User: The target is a DUF1990 domain-containing protein from Corynebacterium hindlerae, and the binder is an 89-residue minibinder.

Target sequence: MAPVTYPQKYIGISRNLSTHQGLLEAAGWHCFRIRSRIGTGKAAFETACGRLMAWEMQRHAGLRPLIDDHTVTLHLGPIKHRCFIVHAEQTAESACASYGTMPGHWESGEESFRVWMEADAVWAECAAFSRPQSWVTKIGGPVARLGQRIMARRYLGALVTSD

Starting binder: GKEEEEFIKIVLELVKKKKPELSLEDIKDLKEGKKGPAIDILENLLFDEVDKIPISFDTKVKIYVKIDFLLNKNRDEIVEKVSKIIKAN

Backbone model:
């Protein structure tokens, strides 16, 4: 069984969030999806995929990822959060990475990042479901949710390849 | 205040511009005026516009925080006016 903080039946569904968002919200999960156009052309696509798969989004946001098998520990100063790598796949047409929170994380939930092309346009998406797990984020409520969306936009910004 | 009036005008104009690109689910939520979902949709639209500006991330964050404050401070009026725009076709 994957060592995630949310029900096993939800593992991987952040990759199909549009299909499952109603169910998740009815069950008390917060959901968001953010899409942005990050570049143009195959070179931009390949660069973005490489950055996604190499943890550059997290480093760009100031985190230090330490990977051990299927687990990543994300360090930000004295704070560390462990995530389970639910999915990591790269094809000629797309790249996708999904991370679920492990015990001790401030949030319970999963997020997926995807890079793909439509014609020559390179797109990236963050899709996530989450809810507070620690008293810190329960107190922070709406502020914590805004912070999650801001951080997701920071992550996607690391994939941009144009000047 | 004048700042709030200008902000609301910006939100309404953005909704008019982006309406053809909204999903059916987003249209329904905006039309029904459910304040939580409607504010989330509007915030994403506004944040998308901020993301197009070639400024530092730290500056973007200050703007995001200001947008979130203005949306929530004026949520009843904004949601009502947006719903009217969506219903007007």
């Amino acid at each position: 069984m994957a060592p995630v903080t949310y029900p096993q039946k939800y593992i991987g569904i952040s990759r199909n969030l549009s299909t499952h968002q109603g169910l998740l919200e009815a069950a008390g999960w917060h959901c968001f999806r953010i899409r942005s156009r990050i570049g143009t052309g195959k070179a931009a696509f390949e660069t973005a995929c490489g950055r996604l798969m190499a943890w550059e989004m997290q480093r760009h946001a100031g985190l230090r990822p330490l990977i051990d098998d299927h687990t990543v520990t994300l360090h930000l100063g004295p704070i560390k959060h462990r995530c389970f790598i639910v999915h990591a796949e790269q094809t000629a047409e797309s790249a996708c990475a999904s991370y679920g929170t492990m015990p001790g994380h401030w949030e319970s939930g999963e997020e997926s990042f995807r890079v793909w092309m439509e014609a020559d346009a390179v797109w990236a998406e963050c899709a996530a479901f989450s809810r507070p797990q620690s008293w810190v984020t329960k107190i922070g409520g709406p502020v914590a949710r805004l912070g999650q969306r801001i951080m997701a936009r920071r992550y996607l910004g690391a994939l941009v390849t144009s000047d | 205040g004048k700042e709030e009036e200008e902000f609301i005008k910006i939100v309404l104009e953005l909704v008019k511009k982006k309406k053809p690109e909204l999903s059916l689910e987003d249209i329904k939520d905006l039309k029904e005026g459910k304040k939580g979902p409607a504010i989330d949709i509007l915030e994403n639209l506004l944040f998308d516009e901020v993301d197009k500006i070639p400024i530092s991330f730290d500056t973007k964050v200050k703007i995001y925080v200001k947008i979130d404050f203005l949306l929530n401070k004026n949520r009843d009026e904004i949601v009502e006016k947006v719903s009217k725009i969506i219903k007007a076709n």

What is the site like?

Model: It spans strands and a helical surface, where target Leu146 and Ile150 offer hydrophobic contact beside the positively charged Arg149 and Arg153. All structures and binding effects described here come from computation, not from measurement.

User: What does S23P do to the binder?

Model: Ser23 sits in a loop and has no consistent contact with the target. The mutation is predicted to be helpful, and the mutant becomes the parent sequence. Pro23 rests against target Trp123, so the gain may come from ring-to-ring contact or a stiffer loop.

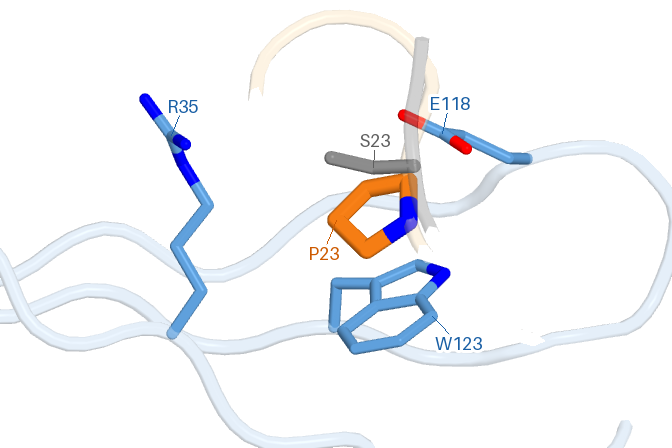
S23P near target Arg35, Glu118 and Trp123, with the old binder overlaid on the new pose, the old side chain gray, the new one orange and target residues blue. Only one of the repeated predictions is pictured each time, with dashes for its possible hydrogen bonds; the description keeps to bonds found in a majority of the models.

User: What about P37T?

Model: Pro37, in binder helix 3, lies against target Gln21. The predicted effect is negative. The mutant cannot be placed reliably on the target, so contacts offer no explanation.

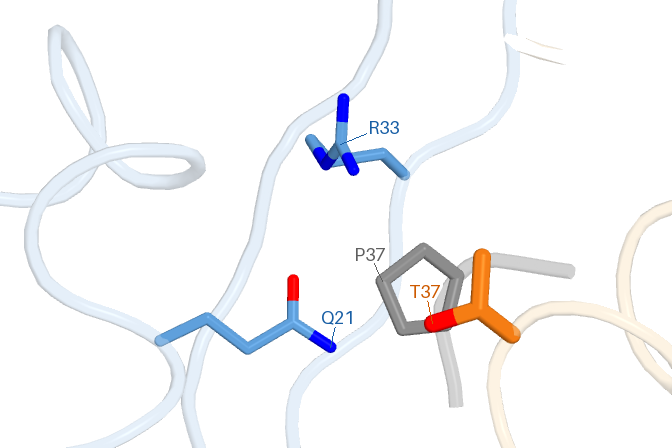
P37T with target Gln21 and Arg33.

User: And F47Y?

Model: Phe47, also in helix 3, nestles against target Leu146 and Arg153. This mutant is predicted to bind more weakly than the parent sequence. Its pose is uncertain, so a cost for burying the added hydroxyl is only a guess.

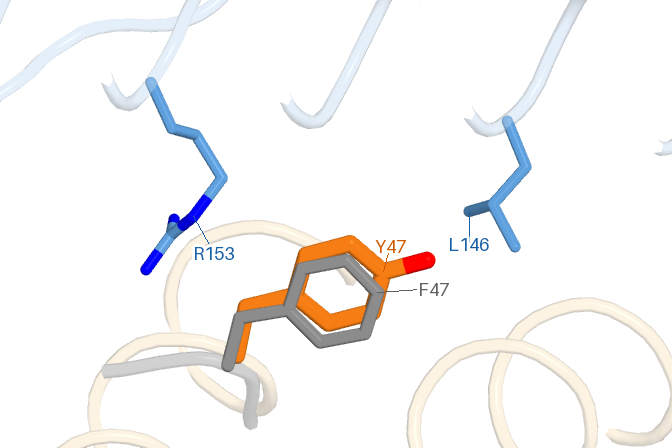
F47Y beside target Leu146 and Arg153.

User: How does L24K fare?

Model: Leu24, in binder helix 2, only grazes target Glu118. The mutation is expected to enhance affinity greatly and joins the parent sequence. Lys24 lies against Glu118 and forms a backbone hydrogen bond to it, while binder Glu25 loses a salt bridge to target Arg33. A positive residue probably suits this acidic neighbor better than leucine does.

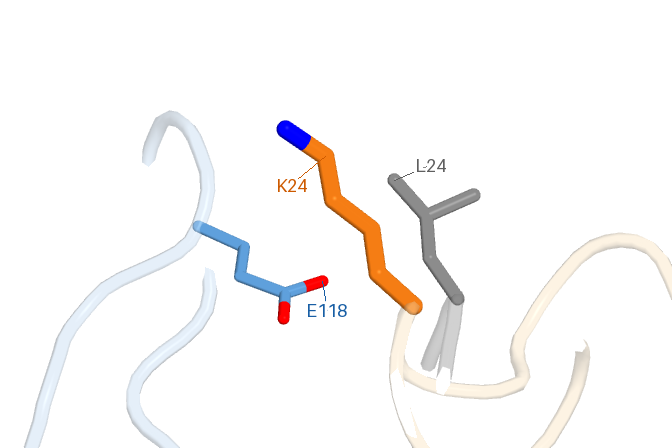
L24K with target Glu118.

User: What happens with E25L?

Model: Glu25, in helix 2, leans on target Arg35 and forms salt bridges with it and Arg114, though the target's like-charged Glu125 is close. The mutation is computed to be strongly unfavorable. Leu25 still touches Arg35, but that apparently cannot replace the charge pairing.

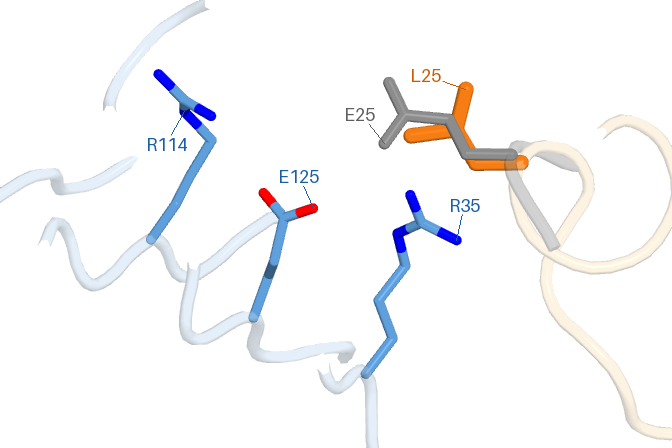
E25L among target Arg35, Arg114 and Glu125.

User: What does P23H do?

Model: Pro23 is the loop residue resting on target Trp123. The mutant is predicted to bind much more tightly and becomes the parent sequence. His23 fits against target Arg35, Glu118 and Trp123 and hydrogen-bonds to Glu118. Binder Lys24 gives up its Glu118 contacts, and Glu25 its bridge to target Arg114. A ring that both packs and hydrogen-bonds seems to outweigh those losses.

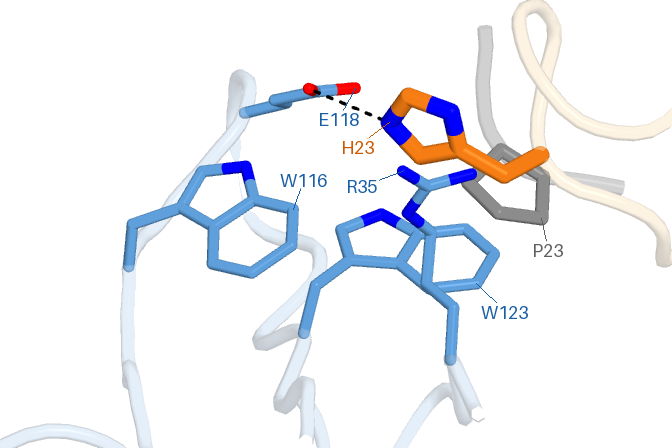
P23H with target Arg35, Trp116, Glu118 and Trp123.

User: And E43Q?

Model: Glu43, in helix 3, forms a salt bridge with target Arg149. The mutation is predicted to be harmful. Gln43 merely brushes target Leu146 and Arg149, and that arginine gains a bridge to binder Asp40 while losing one to Asp68. The charge at position 43 probably matters.

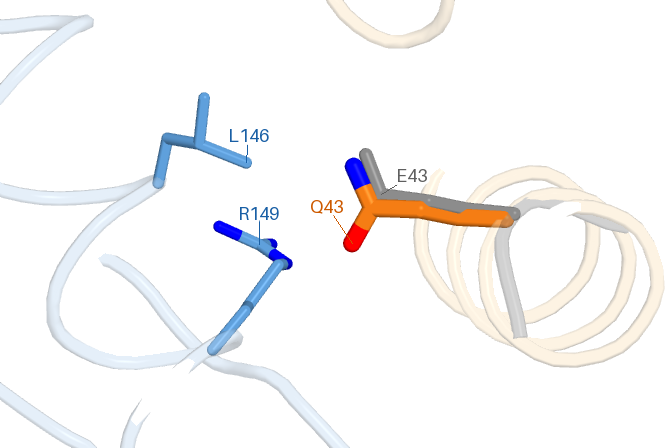
E43Q near target Leu146 and Arg149.

User: How about N44K?

Model: Asn44, in helix 3, contacts target Ile34 and makes backbone and side-chain hydrogen bonds with target Arg153. The mutation is expected to reduce affinity sharply. Lys44 lies along target Ile34, Arg35 and Ser36 without those bonds. Their loss is a likely cause, perhaps compounded by positive charge near arginines.

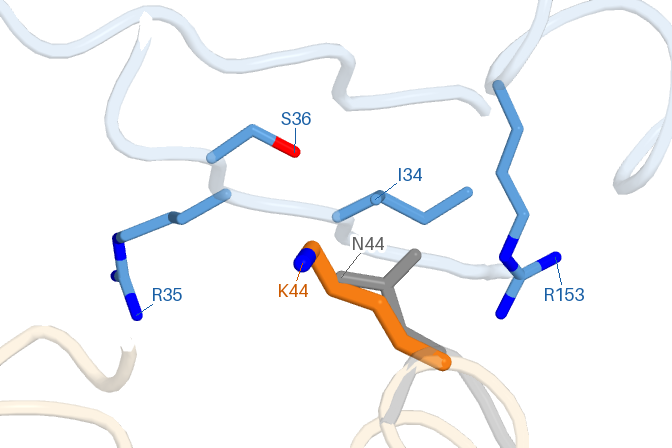
N44K with target Ile34, Arg35, Ser36 and Arg153.

User: What follows from D68Q?

Model: Asp68, in binder helix 4, touches target Leu146 and pairs with Arg149. The predicted effect is negative. Gln68 keeps the Leu146 contact but not the salt bridge, which may explain the decline. Elsewhere, binder Asp40 picks up Arg149, and Leu146 gains contact with binder Tyr64 while losing Val65.

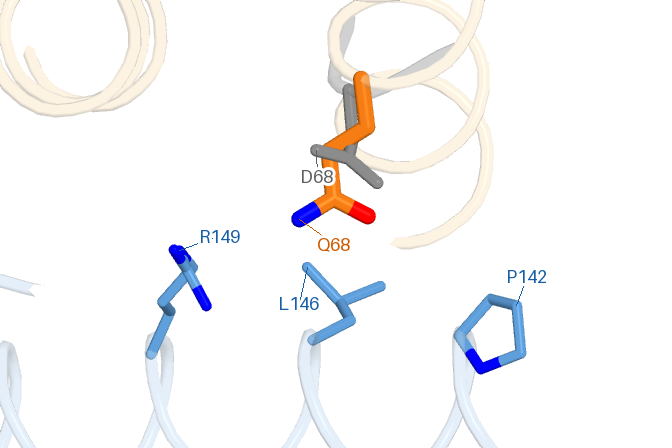
D68Q beside target Pro142, Leu146 and Arg149.

User: What about E25V?

Model: In the current parent sequence, Glu25 only skims target Arg35. The mutation is computed to be unfavorable. Val25 sits against Arg35, as leucine does, which suggests that this basic patch prefers an acid to hydrophobic contact.

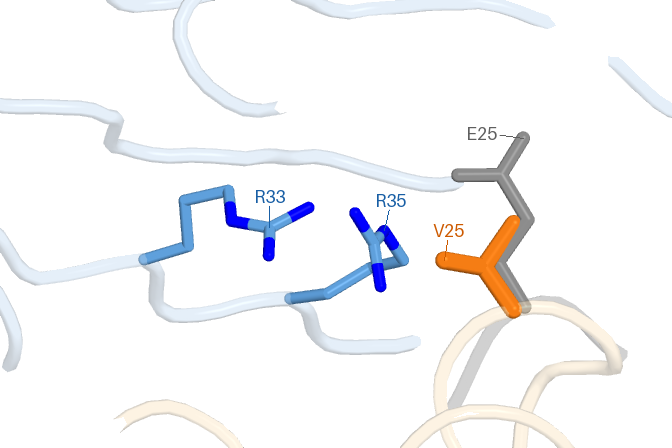
E25V with target Arg33 and Arg35.

User: And V65A?

Model: Val65, in helix 4, rests against target Leu146. The mutation is predicted to be harmless, with binding about unchanged, and is not carried forward. Ala65 hardly reaches Leu146, so this contact seems to contribute little.

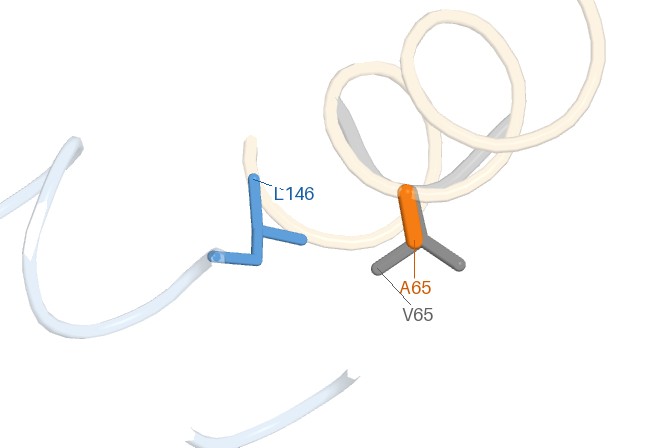
V65A next to target Leu146.

User: How does H23K fare?

Model: His23, in the loop, contacts target Arg35, Glu118 and Trp123, with a hydrogen bond to Glu118. The mutant is predicted to bind far more weakly. No dependable pose emerges, but the comparison with serine and proline suggests that a ring serves better here than a flexible, charged chain.

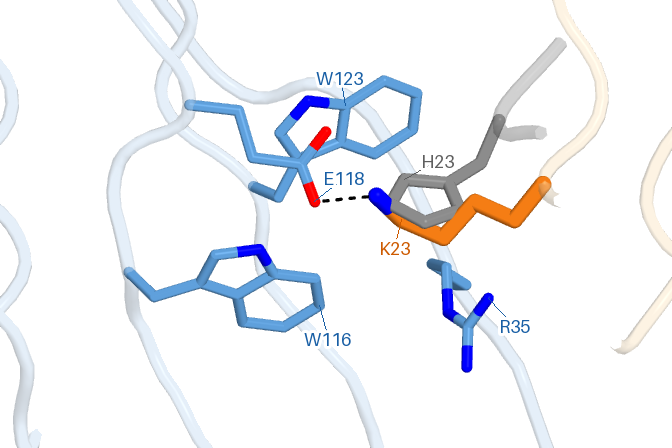
H23K among target Arg35, Trp116, Glu118 and Trp123.

User: What does D26A do?

Model: Asp26, in helix 2, forms a salt bridge with target Arg35. The mutation is predicted to be very harmful. Ala26 scarcely meets Arg35, and although binder His23 gains a hydrogen bond to that arginine, it apparently cannot make up for the lost charge pair.

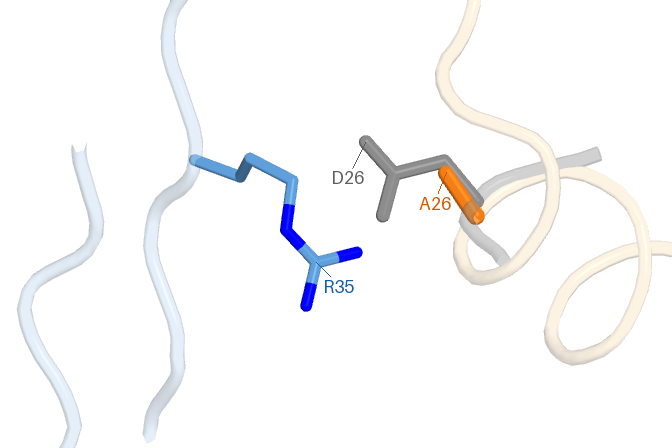
D26A with target Arg35.

User: What about Y64L?

Model: Tyr64, in helix 4, lies against target Ile150. The mutation is expected to reduce affinity. Leu64 also touches Ile150, so the contacts alone do not explain the difference.

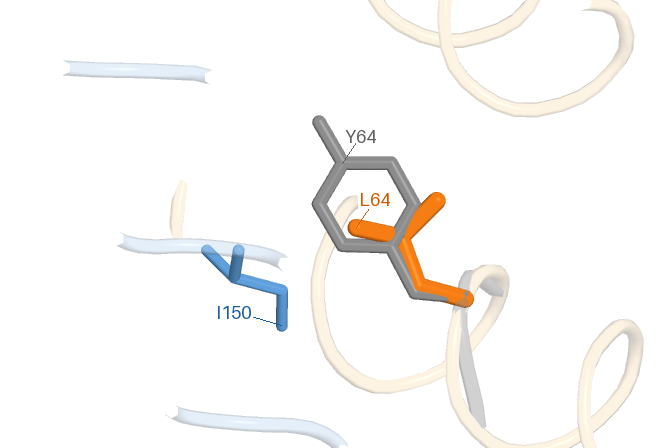
Y64L beside target Ile150.

User: And Y64I?

Model: The parent sequence still has Tyr64 against target Ile150. Isoleucine is computed to be unfavorable too. It keeps that contact, while target Arg149 trades its bridge with binder Asp68 for one with Asp40. Both replacements may lack the breadth of tyrosine's ring.

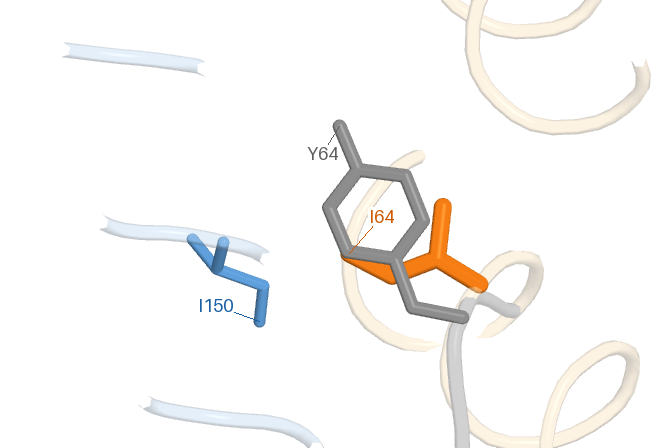
Y64I with target Ile150.

User: What happens with D51N?

Model: Asp51, in helix 3, forms a salt bridge with target Arg153. The predicted effect is strongly negative. Asn51 holds no lasting contact with the target. Since the two side chains are similar in size, the missing charge is the likely cause.

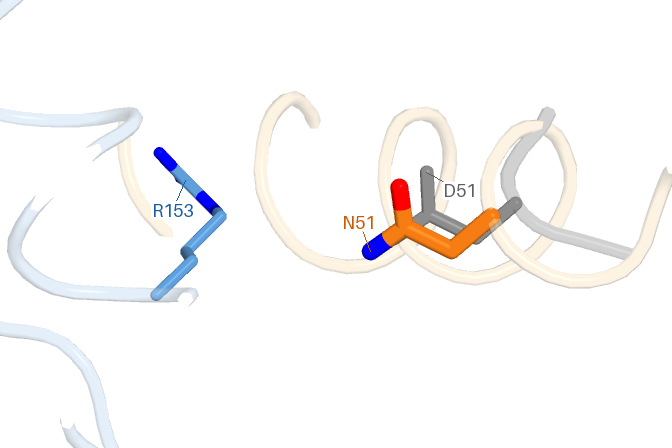
D51N near target Arg153.

User: Which design comes out best overall?

Model: The S23H/L24K mutant, which is predicted to bind much more tightly than the starting binder and has a confidently modelled interface.

Final sequence: GKEEEEFIKIVLELVKKKKPELHKEDIKDLKEGKKGPAIDILENLLFDEVDKIPISFDTKVKIYVKIDFLLNKNRDEIVEKVSKIIKAN

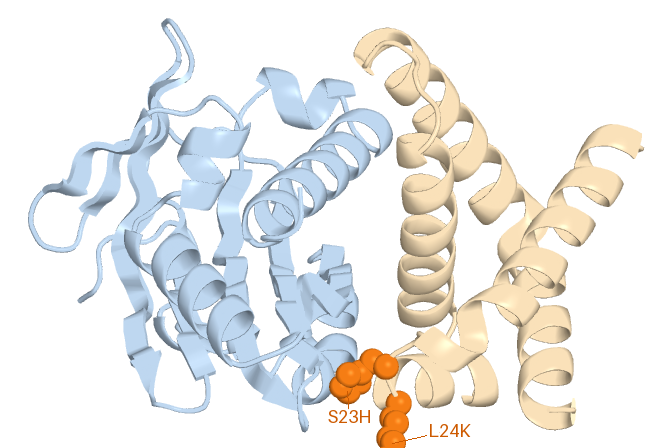
The final complex, with the target pale blue, the binder pale orange and the S23H/L24K side chains as orange spheres.

User: What does this target want from a binder?

Model: The predictions favor acids facing the target's arginines, above all binder Asp26 at Arg35 and Asp51 at Arg153, followed by Glu43 and Asp68 at Arg149. Binder Asp29 and Asp48 also form salt bridges, to Arg33 and Arg153 respectively, though no mutant tests them.

They also favor histidine at binder position 23, packing against target Trp123 and hydrogen-bonding to Glu118, and asparagine at 44, hydrogen-bonding to target Arg153. Lysine is preferred to leucine at 24, although its contribution alongside His23 is not isolated. Over target Leu146 and Ile150, the binder's aromatic Phe47 and Tyr64 are preferred, while position 65 tolerates alanine.

The predictions argue against neutralizing the tested acids, even with similarly shaped amides, and against leucine or valine at binder position 25, lysine at 23 or 44, threonine at 37, tyrosine at 47, and leucine or isoleucine at 64.